# A nanobody on the helices of a PadR domain

The starting design is a 114-residue nanobody modelled against the helices of its target, a Bacillus protein containing a PadR transcription regulator C-terminal domain.

Target sequence: MRQWLRTKDPIPETTKDEFMLKTFFISSMDKKKEAADLFAYQLLERTKKVDVLEQKLHALTEEDPSAESLHSAQFGHYLVLTRAIEKEKGYVRWLQKTLKRIDSSMI

Starting nanobody: QVQLVESGGGLVQAGGSLRLSCAASGSIANAIMTGWYRQAPGKQRELVAAIILKDYTYYADSVKGRFTLSRDNAKNTVYLQMNSLKPEDTAVYYCNVQDEETYWGQGTQVTVSS

Modelled complex:
Amino acid sequence: MRQWLRTKDPIPETTKDEFMLKTFFISSMDKKKEAADLFAYQLLERTKKVDVLEQKLHALTEEDPSAESLHSAQFGHYLVLTRAIEKEKGYVRWLQKTLKRIDSSMI
Amino acid sequence: QVQLVESGGGLVQAGGSLRLSCAASGSIANAIMTGWYRQAPGKQRELVAAIILKDYTYYADSVKGRFTLSRDNAKNTVYLQMNSLKPEDTAVYYCNVQDEETYWGQGTQVTVSS
Repeated sequence: MRQWLRTKDPIPETTKDEFMLKTFFISSMDKKKEAADLFAYQLLERTKKVDVLEQKLHALTEEDPSAESLHSAQFGHYLVLTRAIEKEKGYVRWLQKTLKRIDSSMI
Repeated sequence: QVQLVESGGGLVQAGGSLRLSCAASGSIANAIMTGWYRQAPGKQRELVAAIILKDYTYYADSVKGRFTLSRDNAKNTVYLQMNSLKPEDTAVYYCNVQDEETYWGQGTQVTVSS
């Protein structure tokens, strides 16, 4: 356990994203409304995920106000949770911008 | 900065109706997502209904067919028409608007008695 924690080997990226695969083939959709609906649904899902994660972060910092400290037993949990929030918020921002672009081309 | 002010909450008997309003201090016509959340005592906040862009709508399964979300862009106001109310709809209802920033209202209490 402790020796594994100290290793600096590159961590492989193994996550596949079905939504990104659908996005790659977006031009194969017959109607732009179908593309807008797909992205609106994903925006909804990511928005709900951000809300859940923020409530978890709030609960963590209520239970342990020192969770941001390296000395806290909860510091690892705090780091994982704040990184997840940043990732999901970035996803939301990208979906919002893309939806506006898709929507403006539906004339 | 957009300020959101909710109104229309109150006490109602089961089977009754209420209409919630959320008045925005600025334009919401181009908001990405506009909607309502609710939080019952001791429970996590949940998304109840939302409009994404112009006309993409979402309703939670628990309210589908009973609640109707609408927006009046001329008045910068979002409405939630709540029909066939049940005791489990009892919660504080919060208006939410997402644009480049996220804005919340103060909440309005809805209490549904048996």

Numbering runs sequentially along each chain, without an antibody scheme. The binder's CDR2 lies over target Asp37, Ala40, Leu44, Leu99 and Asp103. CDR1 and CDR3 both meet target Gln96 and Lys100, while the framework reaches target Asp51 and Gln55.

All structures and outcomes here come from computation, not experiment. Each design is built from, and compared with, the best so far, called the incumbent.

## The flanks of CDR2

Q: Binder Lys54 only grazes target Asp103. Would p.Lys54Arg make the binder better?

A: Probably, yes, and it becomes the incumbent. Arg54 forms a salt bridge with Asp103 and rests against target Ile107. The charge is unchanged, so arginine's longer reach and broader hydrogen-bonding group likely explain the gain.

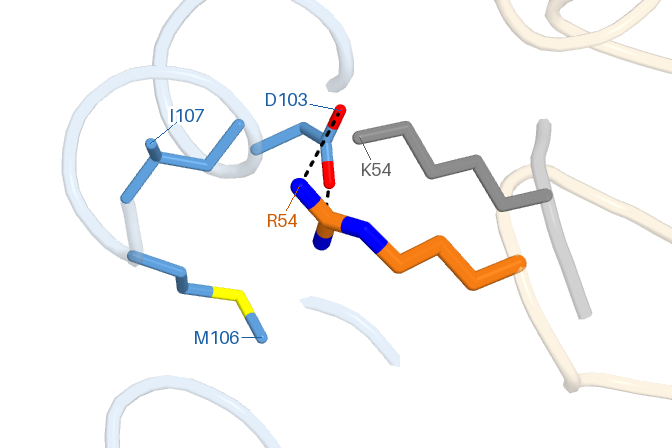
Binder p.Lys54Arg, with the old side chain gray, the new one orange, and target Asp103, Met106 and Ile107 blue. Dashes in these pictures mark polar contacts in a single prediction; the description keeps to bonds found in a majority of the models.

Q: Binder Tyr58 lies against target Leu44. If we introduce p.Tyr58Gln, should we expect improvement?

A: No, expect a steep decline. No reliable binding arrangement emerges. A flexible, polar amide plausibly covers leucine less well than an aromatic ring does.

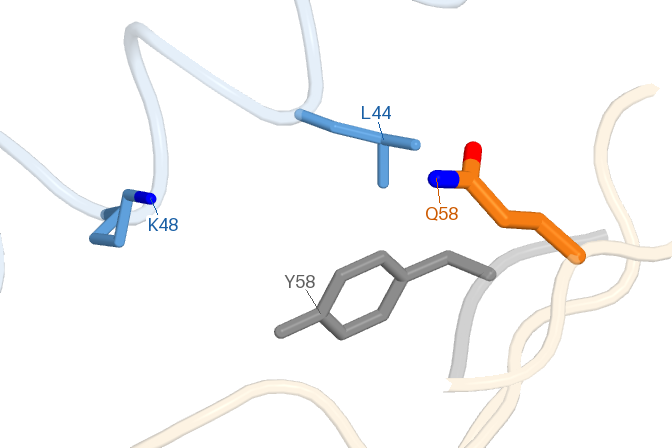
Binder p.Tyr58Gln beside target Leu44 and Lys48.

Q: Does binding survive p.Tyr58Phe, at the same Leu44 contact, intact?

A: No, it is predicted to weaken, and the binder's placement is uncertain. Phenylalanine lacks only the hydroxyl, so that group seems to matter, though the contacts do not show why.

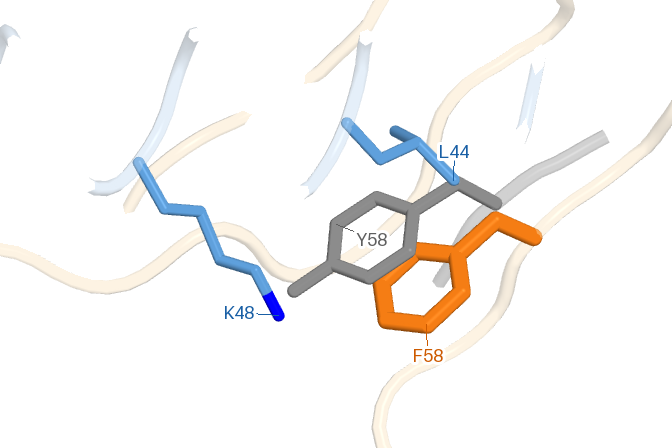
Binder p.Tyr58Phe beside target Leu44 and Lys48.

Q: Would p.Tyr58Ile, replacing the ring on target Leu44 with a branched chain, give a stronger or weaker candidate?

A: Much weaker, the prediction suggests. There are no trustworthy contacts to inspect, but hydrophobicity alone appears insufficient. Tyr58 stays.

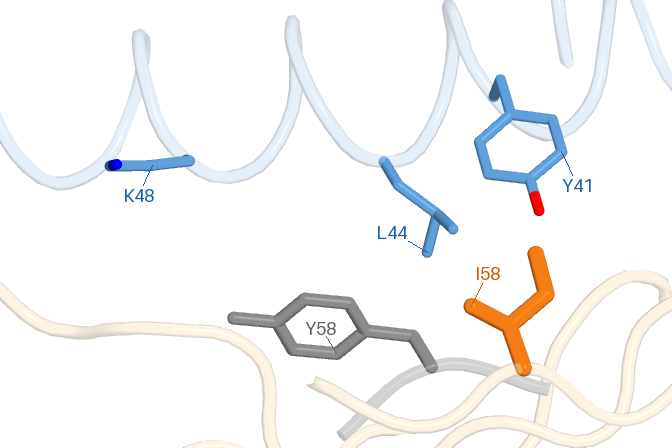
Binder p.Tyr58Ile with target Tyr41, Leu44 and Lys48.

## Along the target helix from Gln96 to Ile107

Q: Binder Gln98 hydrogen-bonds to target Gln96. Would p.Gln98Tyr make the binder better?

A: Probably not; it looks worse, and no convincing complex appears. A rigid ring may forfeit the amide's hydrogen bond without finding another partner.

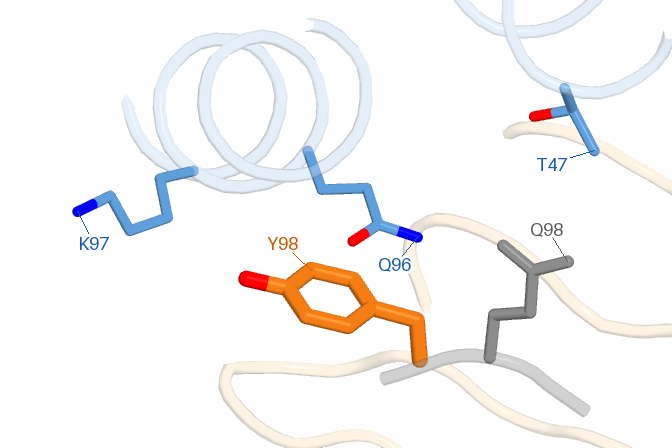
Binder p.Gln98Tyr with target Thr47, Gln96 and Lys97.

Q: Binder Arg54 pairs with target Asp103 and touches Ile107. If we introduce p.Arg54Asn, should we expect improvement?

A: No, expect a large decline. The new contacts are uncertain, but short, neutral asparagine presumably cannot span the gap that arginine crosses.

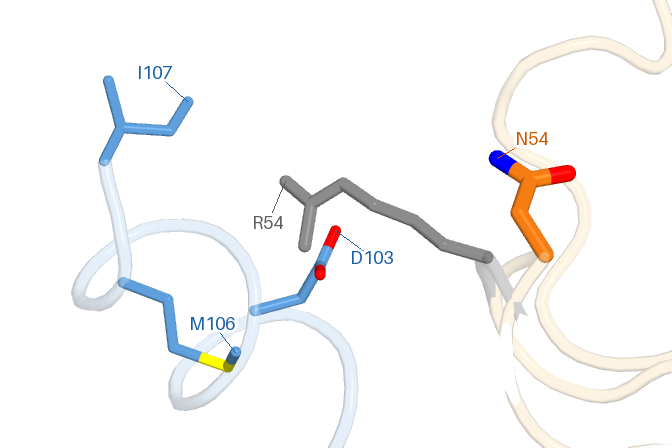
Binder p.Arg54Asn with target Asp103, Met106 and Ile107.

Q: Binder Ile32 nestles against target Gln96 and Lys100. Does binding survive p.Ile32Leu intact?

A: No, predicted binding weakens sharply, leaving no dependable placement. The two residues are isomers, which points to shape: isoleucine branches next to the backbone, at the beta carbon, and leucine one carbon farther out.

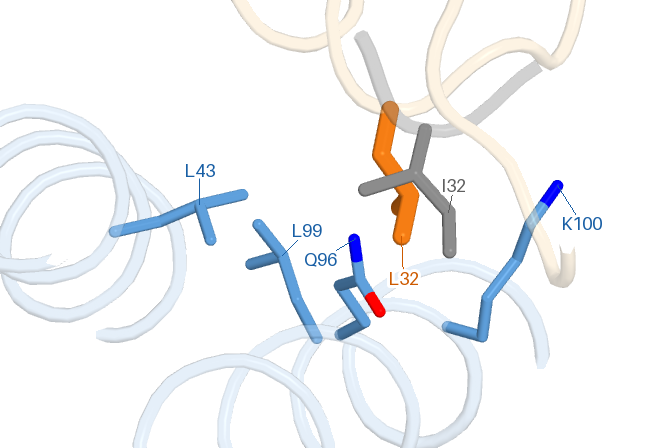
Binder p.Ile32Leu among target Leu43, Gln96, Leu99 and Lys100.

Q: Binder Gln98 still bonds to target Gln96. Would p.Gln98Arg give a stronger or weaker candidate?

A: Stronger, by prediction, and it joins Arg54 in the incumbent. Arg98 trades the hydrogen bond for a salt bridge with target Asp51. Its length and positive charge likely suit this acidic partner, to which neither glutamine nor tyrosine can offer an opposite charge.

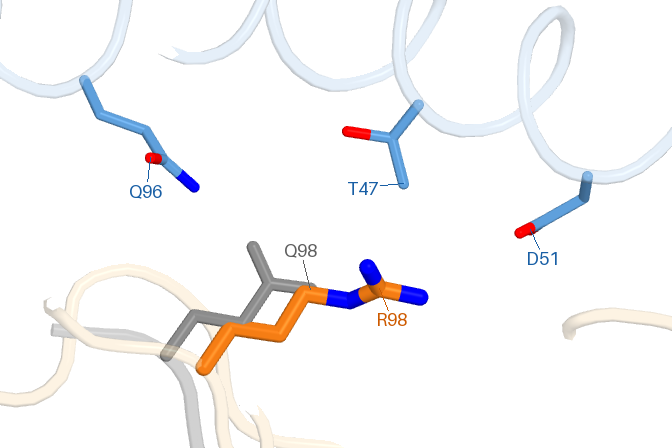
Binder p.Gln98Arg with target Thr47, Asp51 and Gln96.

## Across the CDR2 surface

Q: Binder Ile52 sits on target Ala40 and Leu44. Would p.Ile52Trp make the binder better?

A: Probably not; it looks far worse. Trp52 keeps Leu44 but loses Ala40. Although binder Tyr58 gains target Lys48, binder Leu53 leaves target Asp103, and binder Asp55 loses its salt bridge to target Lys33. The bulky indole may push the loop out of position.

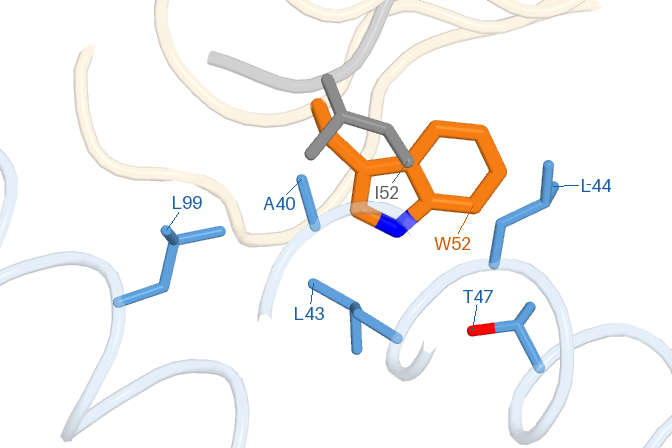
Binder p.Ile52Trp with target Ala40, Leu43, Leu44, Thr47 and Leu99.

Q: Binder Arg54 pairs with target Asp103, binder Tyr56 covers target Asp37, Ala40 and Tyr41, and binder Tyr58 meets target Leu44. If we introduce p.Arg54Lys, p.Tyr56Glu and p.Tyr58Ser together, should we expect improvement?

A: No, expect a severe decline. Lys54 and Glu56 hold no lasting contacts, Ser58 merely brushes Leu44, and CDR1 contacts shift. Removing two rings and placing a negative charge near Asp37 could both hurt, but this design cannot apportion the blame.

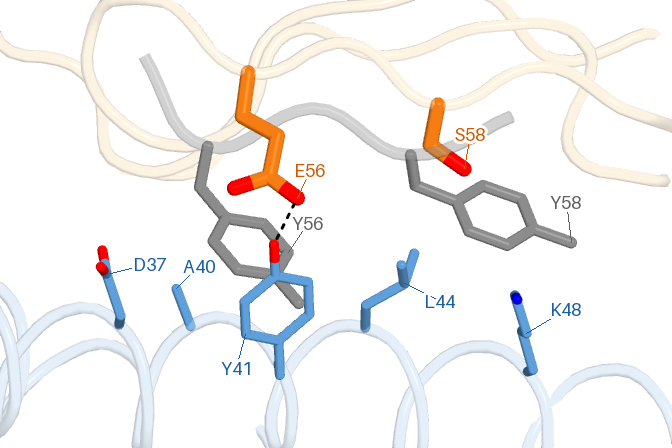
Binder p.Tyr56Glu and p.Tyr58Ser with target Asp37, Ala40, Tyr41, Leu44 and Lys48.

Q: Binder Asp55 forms a salt bridge with target Lys33 but lies near the like-charged target Asp37. Does binding survive p.Asp55Gly intact?

A: No, it is expected to weaken. Gly55 makes no persistent contact. The salt bridge apparently outweighs the nearby repulsion, and glycine may also loosen the loop.

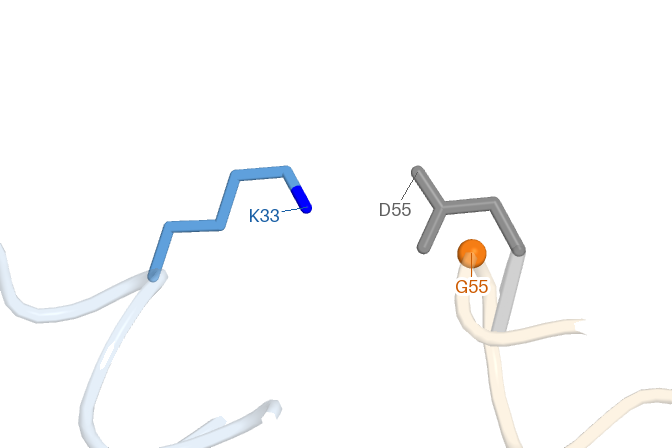
Binder p.Asp55Gly beside target Lys33.

Q: With Arg98 now present, binder Tyr58 still rests on target Leu44. Would p.Tyr58Ile give a stronger or weaker candidate in this setting?

A: Far weaker again, as modelled, with no credible docking. The added salt bridge does not seem to make the tyrosine dispensable.

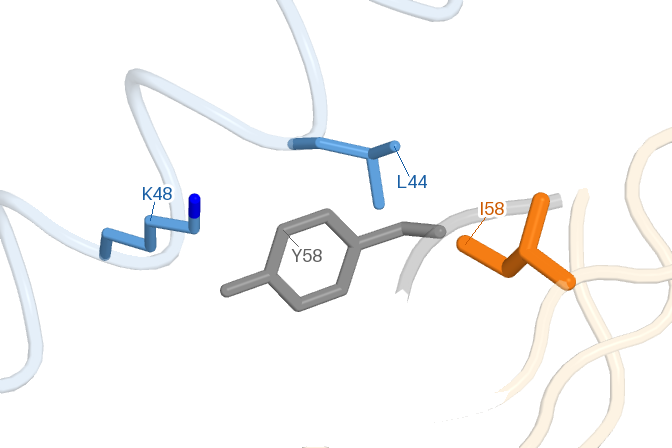
Binder p.Tyr58Ile beside target Leu44 and Lys48.

Q: Binder Arg54 retains its salt bridge to target Asp103. Would p.Arg54Leu make the binder better?

A: Probably not; it looks worse, so Arg54 stays. Leu54 finds no stable partner, likely because it offers Asp103 neither charge nor hydrogen bonds. Elsewhere, binder Ile32 gains target Leu99 while binder Met33 loses target Thr47, among other shifts.

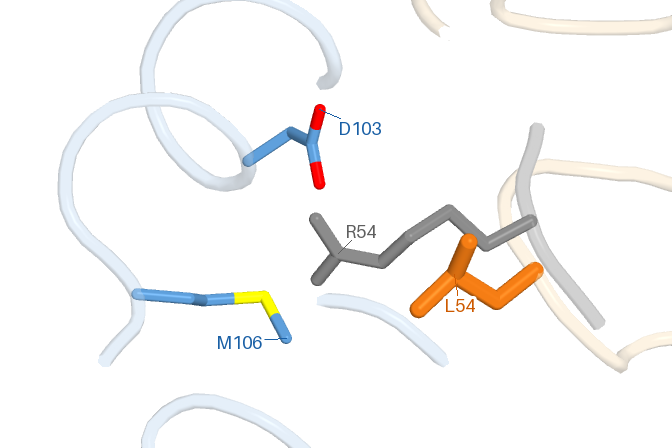
Binder p.Arg54Leu with target Asp103 and Met106.

## Where the loops span the helices

Q: Binder Ile32 leans on target Gln96 and Lys100. If we introduce p.Ile32Thr, should we expect improvement?

A: Yes, improvement is expected, and Thr32 is carried forward. It keeps both contacts and adds a hydrogen bond to Gln96. Nearby, binder Asn30 gains a backbone hydrogen bond to Lys100, though binder Ile52 loses target Leu44. Unlike leucine, threonine preserves the beta branch, and its hydroxyl probably suits these polar neighbors.

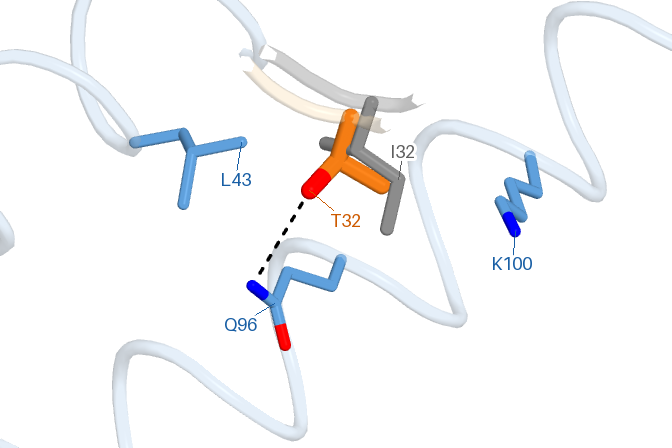
Binder p.Ile32Thr with target Leu43, Gln96 and Lys100.

Q: Binder Asn30 has that bond to target Lys100, binder Ile52 touches target Ala40, and binder Leu53 contacts target Leu99, Lys100 and Asp103. Does binding survive p.Asn30Gln, p.Ile52Met and p.Leu53Gly intact?

A: Yes, and it is predicted to improve, so all three enter the incumbent. Gln30 and Gly53 only skim the target, while Met52 spreads over target Ala40, Leu43 and Leu44. Binder Arg54 exchanges its salt bridge for a backbone hydrogen bond to Asp103 and meets target Met106. Flexible methionine may fit where tryptophan cannot, with glycine perhaps letting the loop settle, but no substitution can be credited alone.

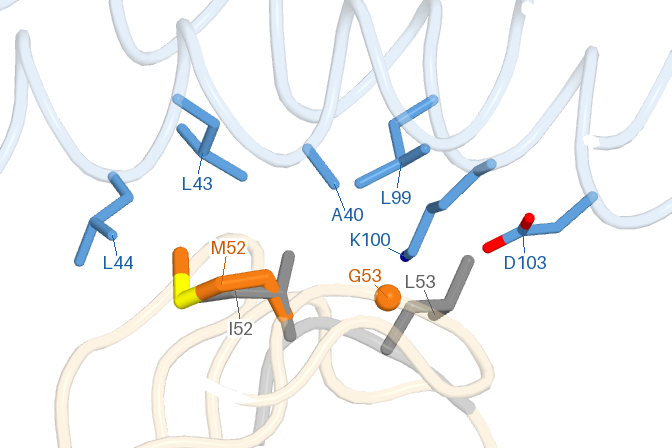
Binder p.Ile52Met and p.Leu53Gly with target Ala40, Leu43, Leu44, Leu99, Lys100 and Asp103.

Q: Binder Tyr56 covers target Asp37, Ala40 and Tyr41, binder Tyr58 meets target Leu44, and binder Asp99 bonds to target Gln96 and Lys100. Would p.Tyr56Lys, p.Tyr58Trp and p.Asp99Tyr together give a stronger or weaker candidate?

A: Much weaker, by computation, so the incumbent stands. Lys56 keeps its neighbors and adds a salt bridge to Asp37, and Trp58 still meets Leu44. Tyr99 retains the backbone hydrogen bond to Gln96 but loses the Lys100 salt bridge, and binder Met52 slips off target Leu43. These losses may outweigh the new pairing, although the individual effects are unresolved.

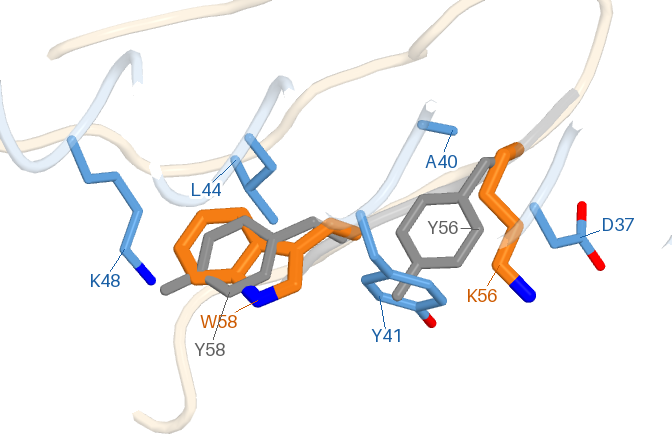
Binder p.Tyr56Lys and p.Tyr58Trp with target Asp37, Ala40, Tyr41, Leu44 and Lys48.

## The whole interface

The best design carries p.Asn30Gln, p.Ile32Thr, p.Ile52Met, p.Leu53Gly, p.Lys54Arg and p.Gln98Arg. It is predicted to be far better than the start, and its interface is modelled with confidence.

Final nanobody: QVQLVESGGGLVQAGGSLRLSCAASGSIAQATMTGWYRQAPGKQRELVAAIMGRDYTYYADSVKGRFTLSRDNAKNTVYLQMNSLKPEDTAVYYCNVRDEETYWGQGTQVTVSS

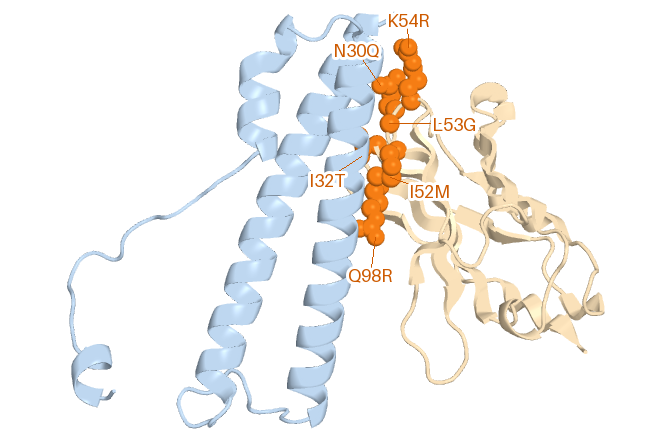
The final complex, with the target pale blue, the binder pale orange, and side chains that differ from the start as orange spheres.

The predictions favor a binder that covers the target's hydrophobic patch at Ala40, Leu43 and Leu44 and matches the polar residues around it. Binder Tyr58 lies on that patch, and no replacement tried equals it. Tyr56 and flexible Met52 complete the cover, though the evidence for those two comes only from combined substitutions.

Around the patch, the models favor a small, beta-branched hydrogen-bonding residue at binder position 32 for target Gln96, and arginines at 54 and 98 for target Asp103 and Asp51. Aspartates at binder positions 55 and 99 pair with target Lys33 and Lys100, while binder framework residues Tyr37, Gln44, Arg45 and Leu47 line target Lys48, Asp51 and Gln55.

The predictions argue against tryptophan at binder position 52, leucine at 32, tyrosine at 98, shorter side chains at 54, and giving up Asp55 or Tyr58.